# An antibody Fv against a Roseibium TfoX/Sxy family protein

The starting design is an antibody Fv that sits across a helix of its target, a TfoX/Sxy family protein from Roseibium. All structures and binding outcomes here come from prediction, and none has been measured.

Target: MTDMDKQLLAERVRAVLPDENVTHRPMFGSIGFMLNGNLLCGAGKKGLMIRIDPAREADILKSPHVTQVRMSERRMRGFLRVGPDGLTTDEDLEHWIGVAMDYVGEMPAKEKK

Starting design: VH: QVQLVQSGAEVKKPGASVKVSCKASGYTFTSSDISWVRQAPGQGLEWMGVIRSSGSTKYAQKLQGRVTMTTDTSTSTAYMELRSLRSDDTAVYYCARLYLKWMRVWGQGTTVTVSS VL: DIQMTQSPSSLSASVGDRVTITCRASEDISNRLSWYQQKPGKAPKLLIYAAYEVATGVPSRFSGSGSGTDFTLTISSLQPEDFATYYCQQYKDDTTFGQGTKLEIK

The two are predicted to dock like this:
Amino acid sequence: MTDMDKQLLAERVRAVLPDENVTHRPMFGSIGFMLNGNLLCGAGKKGLMIRIDPAREADILKSPHVTQVRMSERRMRGFLRVGPDGLTTDEDLEHWIGVAMDYVGEMPAKEKK
Amino acid sequence: QVQLVQSGAEVKKPGASVKVSCKASGYTFTSSDISWVRQAPGQGLEWMGVIRSSGSTKYAQKLQGRVTMTTDTSTSTAYMELRSLRSDDTAVYYCARLYLKWMRVWGQGTTVTVSS
Amino acid sequence: DIQMTQSPSSLSASVGDRVTITCRASEDISNRLSWYQQKPGKAPKLLIYAAYEVATGVPSRFSGSGSGTDFTLTISSLQPEDFATYYCQQYKDDTTFGQGTKLEIK
């Protein structure tokens, strides 16, 4: 499958998210979206990285187009990637951002610094 | 945890107005879309409208002209005011914080009784 | 105006039963449907969003399915605390709730 245009994906993500208390910044290979200072998701060439409850990881991995995220050989627990074929519609994107919001939206806001 | 805590019960006469408050507490962003939903005794849930984080509003057509929704972002508080009350406005009034478009966190409800 | 019709309007079931509640939309809403549980005297509680995503903290016996116009909430093994009224909500266009399904436990 063709890599996604991460800038276009980031624009789609911004259109779904509320205006306030969500910021974005460059990350290695992606554009990260922060909700109240907590990483929510990241738009990249291989799709959307989402932060989820680690206890739900095994169940969510059963979904098509969802894979584990790894840094080098270390599995990043609580992070999954939704590939481009799982993001074809705005409904798909809204769905996966919602899964991340269900977890991250309950997290305490990070204090300054 | 995130909570929405609403103001106390109200008893009103027909023709009066009521203003219900909904204060967010916990570690979450202070400005978000808030929906108001009411439930008459023995009835189902009725959507009243939404106030978005931008401050823009959309009201149920049935209530257009009688309802005003506002927020005070400095206190993380949403308000719903219903004017020209009638007996069929007797209900429990709920606020709910939207995660995108679904109502993830609900207030405890505020009973408003309109009687002569 | 998207109408949401729930079936049945009420039902009685025993602890341990598998229970299904359906919700039909008057037009295609894709997966833009949520389910709520409401116990007497309490605020509604979110169970399911995006038709099938179980909200955090909701017991695994609850599941949702469907897309388009026909949606189902399933309780795989009914527990005494599941006595409640259940509502579906579409969020494709201007929120609309179903009329509710009252579940009574024998």

Numbering is sequential along each chain. The heavy-chain CDR-H3 lies along the target's Glu94 to Glu106, with light-chain CDR-L1 beside the target's Glu91 and CDR-L2 against its Arg56, His95 and Asp102. Each round is compared with the working design, the best so far.

## The helix face and its surroundings

Q: Round 1 makes heavy-chain V105I and light-chain R32E. Val105 grazes the target's Glu106, and Arg32 forms salt bridges with its Glu91 and Glu94. What happens?

A: The variant ranks worse, with no reliable placement on the target. A glutamate facing glutamates is plausibly repelled, though the valine swap may also contribute.

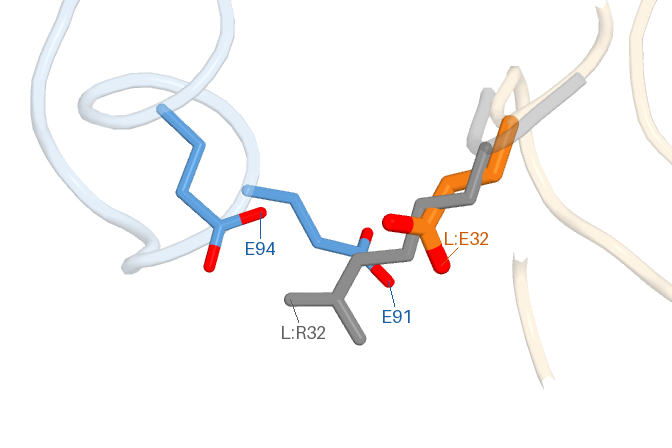
Light-chain R32E beside the target's Glu91 and Glu94, with the old side chain gray, the new one orange and target residues blue. In every panel, a dashed line is a polar contact in that particular model; some don't hold up in repeat predictions, and the text doesn't count them.

Q: Round 2 combines heavy-chain K101Y with light-chain S30T/E53Y. On the target, Lys101 pairs with Glu94, Ser30 brushes Glu91, and Glu53 pairs with Arg56 and hydrogen-bonds to His95. How does it fare?

A: It is expected to be a weaker binder, and its position is uncertain. Giving up complementary charges on both chains may be the cost.

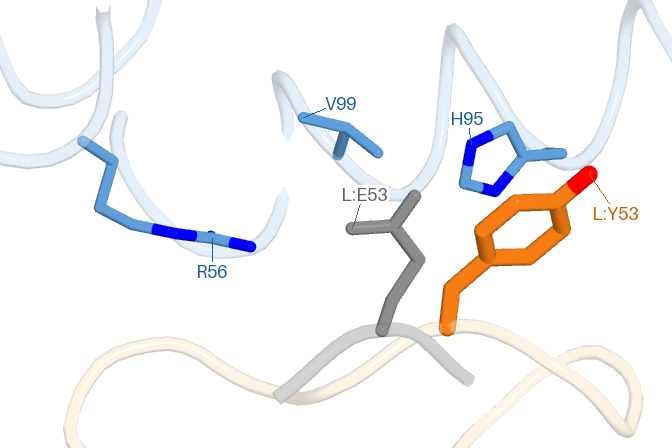
Light-chain E53Y with the target's Arg56, His95 and Val99.

Q: Round 3 tries heavy-chain K101S and light-chain S30D/V54K. Lys101 pairs with the target's Glu94, while Ser30 and Val54 lightly touch its Glu91 and Arg56. What follows?

A: The result is inferior by the score and has no dependable pose. Both light-chain swaps put like charges near each other, which could add to the loss of the lysine's pairing.

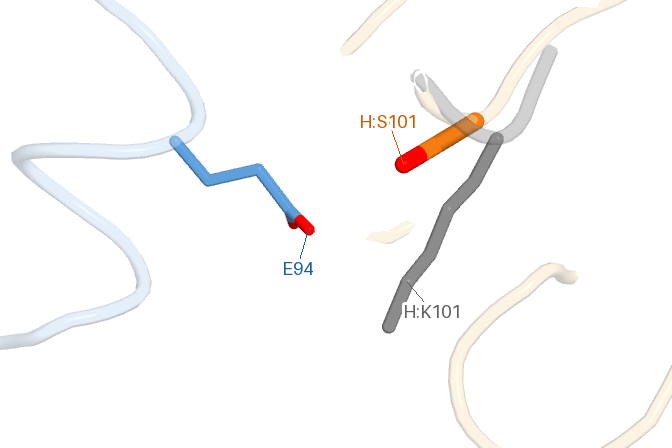
Heavy-chain K101S near the target's Glu94, with the variant laid onto the earlier design's pose.

Q: Round 4 brings heavy-chain S53R and light-chain S30N/Y91F. Ser53 skims the target's Glu20, Ser30 skims its Glu91, and Tyr91 has no steady contact. Does the ranking move?

A: It ranks worse, and the complex cannot be modelled with confidence. Such faint original contacts do not explain why.

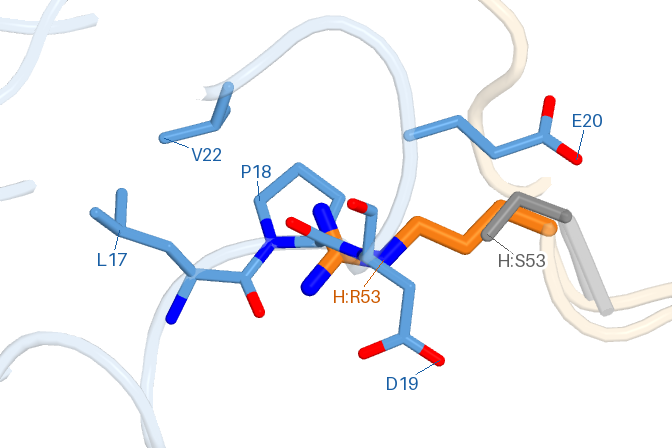
Heavy-chain S53R near the target's Pro18, Asp19 and Glu20, with the variant overlaid on the earlier pose.

Q: Round 5 makes heavy-chain Y99M and light-chain Y49R/A55V. Tyr99 lies against the target's Met101 and Asp102 and hydrogen-bonds to its Gly105 backbone and Glu106. Tyr49 covers the target's Gly98 and Asp102, which Ala55 just reaches. What is predicted?

A: A weaker binder is expected, with no settled pose. Flat rings probably suit the surface left open by the target's glycines, and methionine cannot replace the tyrosine's hydroxyl.

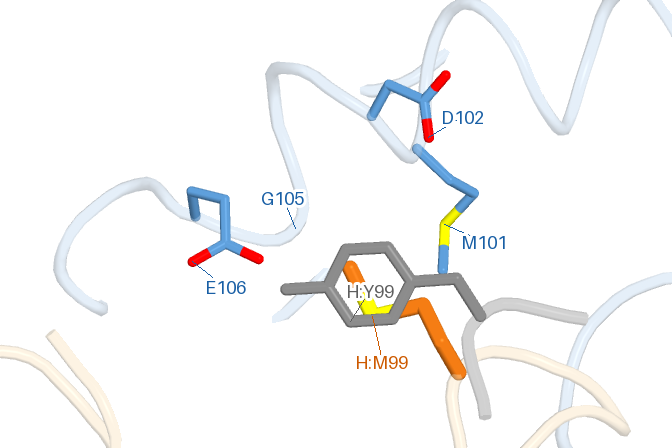
Heavy-chain Y99M with the target's Met101, Asp102, Gly105 and Glu106.

Q: Round 6 pairs heavy-chain F29M/K101I. Phe29 has no steady contact, and Lys101 bridges to the target's Glu94. Where does this land?

A: Again the variant ranks worse and cannot be placed reliably. Isoleucine offers the glutamate no polar partner, although replacing Phe29 might also disturb CDR-H1. The starting design remains the working design.

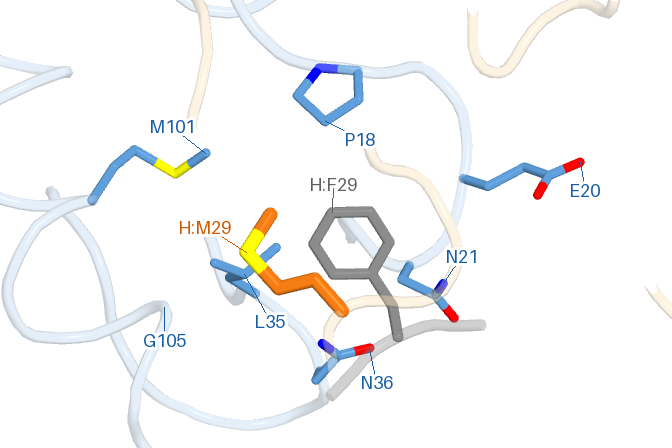
Heavy-chain F29M with target residues including Asn21, Leu35 and Asn36.

## CDR-H1 and the light-chain contacts

Q: Round 7 introduces heavy-chain T30Y/L100I. Thr30 grazes the target's Asn21, and Leu100 rests on its Val16 and Ile97. What results?

A: This design ranks better, and both swaps are kept. Tyr30 hydrogen-bonds through its backbone to the target's Asn21, while Ile100 retains only the Val16 contact. A closer seating of CDR-H1 may be the benefit, but neither swap is tested alone.

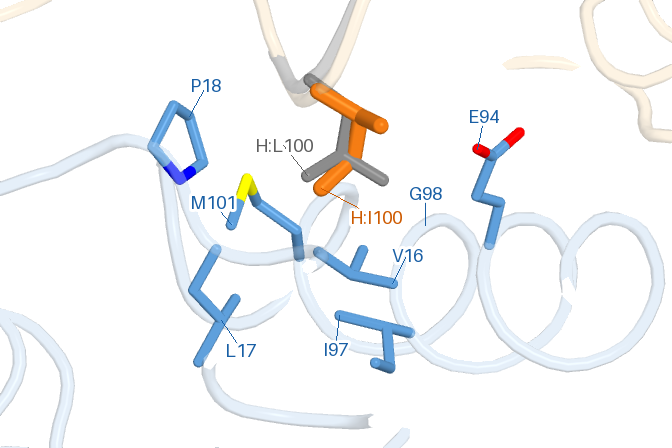
Heavy-chain L100I among the target's Val16, Glu94, Ile97 and Met101.

Q: Round 8 makes heavy-chain F29Y and light-chain N31K. Phe29 has no steady contact, and Asn31 brushes the target's Glu91 and His95. How do they do?

A: The pair is superior by the score and joins the working design. Tyr29 meets the target's Ala109, and heavy-chain Ser31 meets its Glu20. Light-chain Ser30 and the Lys31 backbone hydrogen-bond to the target's Glu91. These gains seem to outweigh losing heavy-chain Tyr30's bond to Asn21 and light-chain Arg32's salt bridge to Glu91.

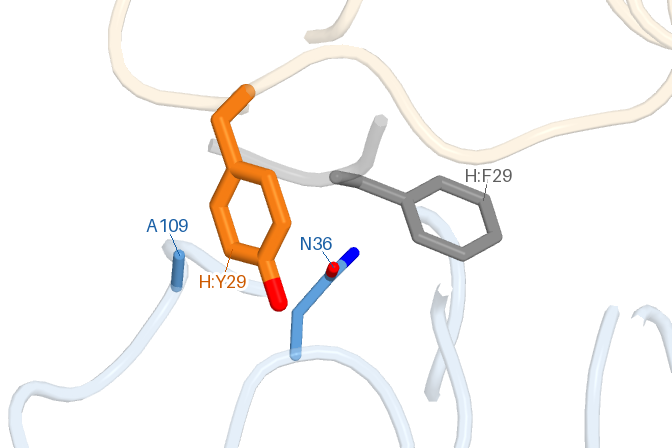
Heavy-chain F29Y with the target's Asn36 and Ala109, the old binder laid onto the new pose.

Q: Round 9 tries light-chain Y49F/T56Y. Tyr49 now covers the target's Gly98, Val99 and Asp102, and Thr56 hydrogen-bonds to that aspartate through side chain and backbone. What changes?

A: The variant is expected to be a stronger binder, so both swaps carry forward. Phe49 keeps the same contacts without a hydroxyl. Tyr56 keeps the backbone bond and spreads over the target's Asp53, Asp102, Tyr103 and Glu106, and this wider coverage is a plausible source of the gain.

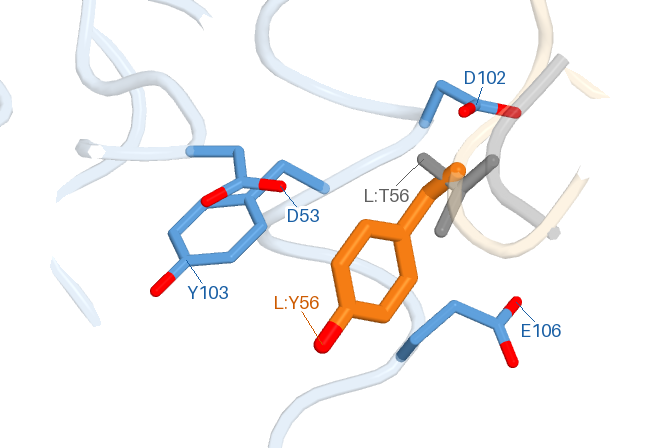
Light-chain T56Y with the target's Asp53, Asp102, Tyr103 and Glu106.

Q: Round 10 combines heavy-chain Y27G and light-chain R32K. Tyr27 has no steady contact, while Arg32 leans on the target's Glu91 and pairs with its Glu94. What is the effect?

A: It ranks about the same, and the working design stays. Gly27 makes no steady contact either. Lys32 still touches the target's Glu91 but loses the salt bridge, and light-chain Lys31 loses its backbone bond. Perhaps a positive charge nearby is enough.

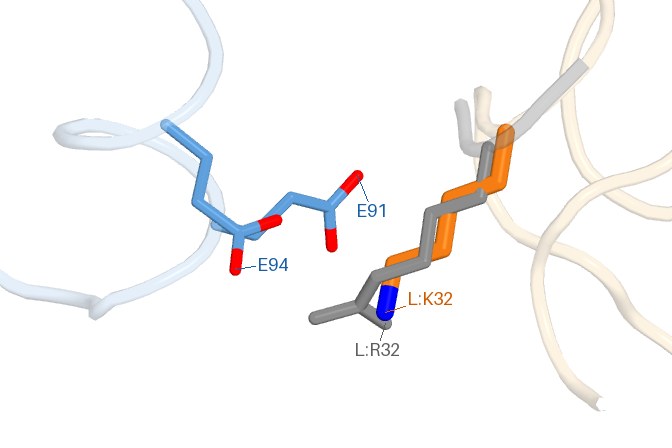
Light-chain R32K beside the target's Glu91 and Glu94.

Q: Round 11 makes heavy-chain S31V/S32A. The Ser31 backbone now hydrogen-bonds to the target's Asn21, which Ser32 grazes. Does it matter?

A: The score is essentially level, so neither swap is kept. Both new residues only skim the target's Glu20, suggesting that the bond to Asn21 contributes little.

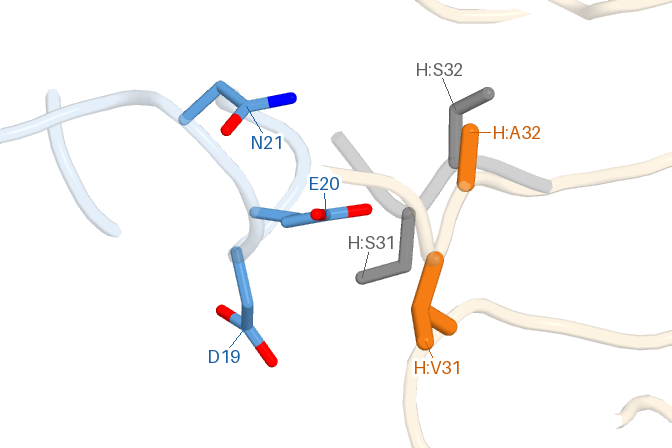
Heavy-chain S31V/S32A beside the target's Asp19, Glu20 and Asn21.

## The target's tail and the helix before it

Q: Round 12 brings heavy-chain T28N/S31L/K101H. Thr28 has no steady contact, the Ser31 backbone bonds to the target's Asn21, and Lys101 pairs with its Glu94. How does this compare?

A: It ranks better and becomes the working design. Asn28 hydrogen-bonds to the target's Asn36 and Gly105 backbone, and the Leu31 backbone to its Glu20. His101 rests against and hydrogen-bonds to the target's Glu94, which loses its salt bridge with light-chain Arg32. Heavy-chain Tyr27, Tyr29 and Tyr30 gain contacts with the target's tail at Ala109 and Lys112. A better-anchored CDR-H1 is the likely reason, though the swaps share the credit.

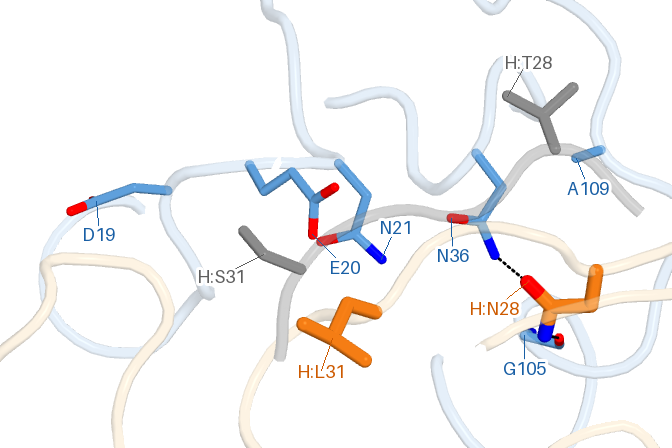
Heavy-chain T28N/S31L with the target's Glu20, Asn21, Asn36, Gly105 and Ala109.

Q: Round 13 tries heavy-chain N28V/R104K. Asn28 bonds to the target's Asn36 and Gly105, while Arg104 pairs with its Asp102 and touches Glu106. What happens?

A: A weaker binder is expected, and the swaps are dropped. Lys104 keeps the salt bridge, but Val28 merely grazes the target's Ala109. Heavy-chain Tyr27 and Tyr30 lose their hold on that alanine, and Tyr30 also leaves the target's Asn36. This points to Asn28 as an anchor for the loop.

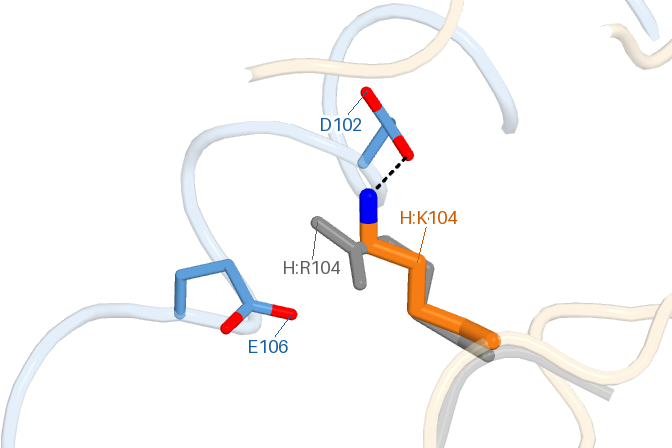
Heavy-chain R104K with the target's Asp102 and Glu106.

Q: Round 14 makes heavy-chain Y27I and light-chain F49H. Tyr27 now lies on the target's Met107 and Pro108, with a backbone bond to its Ala109. Phe49 covers the target's Gly98, Val99 and Asp102. What is the outcome?

A: The variant ranks far worse and is set aside. Ile27 retains only the target's Pro108, and His49 only its Gly98. Heavy-chain Tyr30 leaves the target's Ala109, and heavy-chain Ser53 loses its bonds to the backbone of Asp19 and Glu20. Reduced packing in separate regions probably adds up.

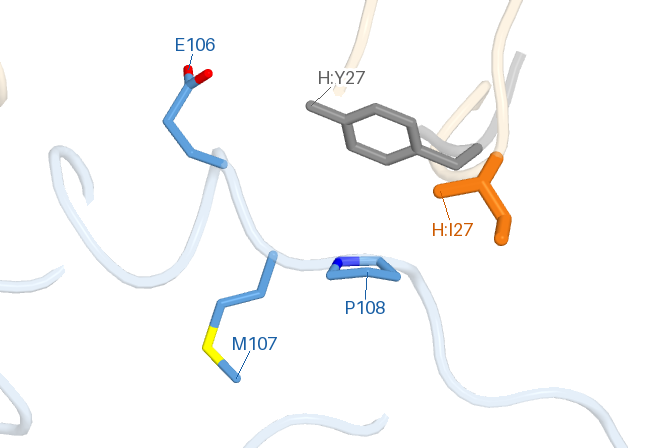
Heavy-chain Y27I beside the target's Glu106, Met107 and Pro108.

Q: Round 15 combines heavy-chain R104K and light-chain Y56Q. Arg104 pairs with the target's Asp102, and Tyr56 spans its Asp53, Asp102, Tyr103 and Glu106. How does it fare?

A: The ranking is about unchanged, and the working design stands. Lys104 preserves the salt bridge. Gln56 covers less but keeps the backbone bond to the target's Asp102 and adds a hydrogen bond to its Asp53, which may compensate. The tolerance of R104K here further implicates N28V in round 13.

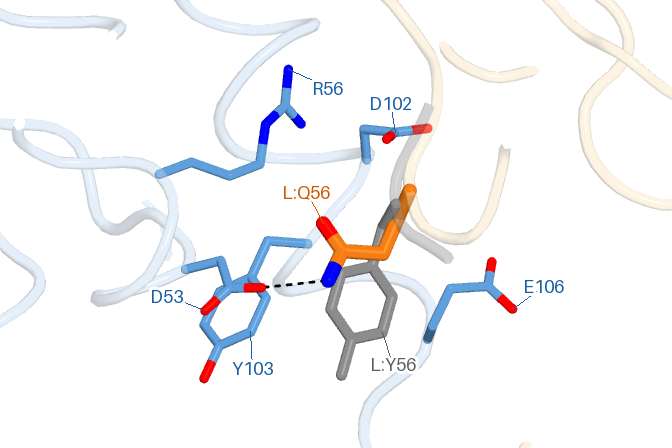
Light-chain Y56Q with the target's Asp53, Arg56, Asp102, Tyr103 and Glu106.

## What this target wants

The best design is that of round 12, carrying heavy-chain T28N/F29Y/T30Y/S31L/L100I/K101H and light-chain N31K/Y49F/T56Y. It ranks far better than the start, and its predicted interface is confident.

Final design: VH: QVQLVQSGAEVKKPGASVKVSCKASGYNYYLSDISWVRQAPGQGLEWMGVIRSSGSTKYAQKLQGRVTMTTDTSTSTAYMELRSLRSDDTAVYYCARLYIHWMRVWGQGTTVTVSS VL: DIQMTQSPSSLSASVGDRVTITCRASEDISKRLSWYQQKPGKAPKLLIFAAYEVAYGVPSRFSGSGSGTDFTLTISSLQPEDFATYYCQQYKDDTTFGQGTKLEIK

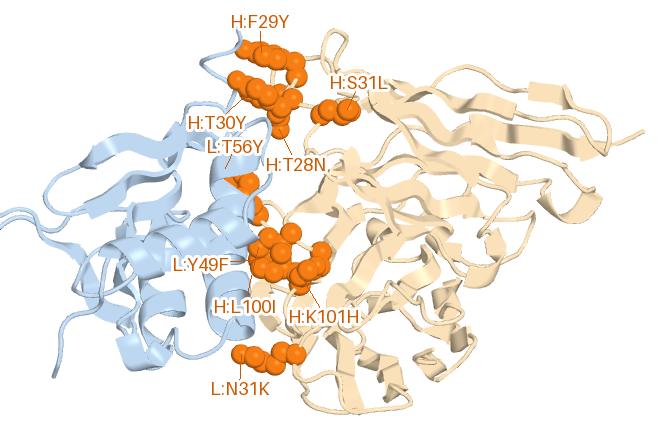
The final complex, with the target pale blue, the binder pale orange and side chains that differ from the start as orange spheres.

Since swaps always come in groups, single-position preferences are inferences. Along the target's helix, the predictions favor aromatic rings at heavy-chain Tyr99 and Trp102 and light-chain Phe49, with hydrophobic heavy-chain Ile100 against the target's Val16 and Ile97. Arginine or lysine suits heavy-chain 104, facing the target's Asp102, and light-chain 32, facing its Glu91. Histidine or lysine serves at heavy-chain 101, facing the target's Glu94. Light-chain Glu53 stays beside the target's His95, and light-chain 56 accepts tyrosine or glutamine, both long enough to reach the target's Asp53.

At the target's loops and tail, the predictions favor heavy-chain Asn28 as a hydrogen-bonding anchor, flanked by tyrosines at 27, 29 and 30. They argue against acidic residues near the target's Glu91 and Glu94, arginine or histidine at light-chain 49, and aliphatic replacements at heavy-chain 27 and 28 once that loop has engaged the tail.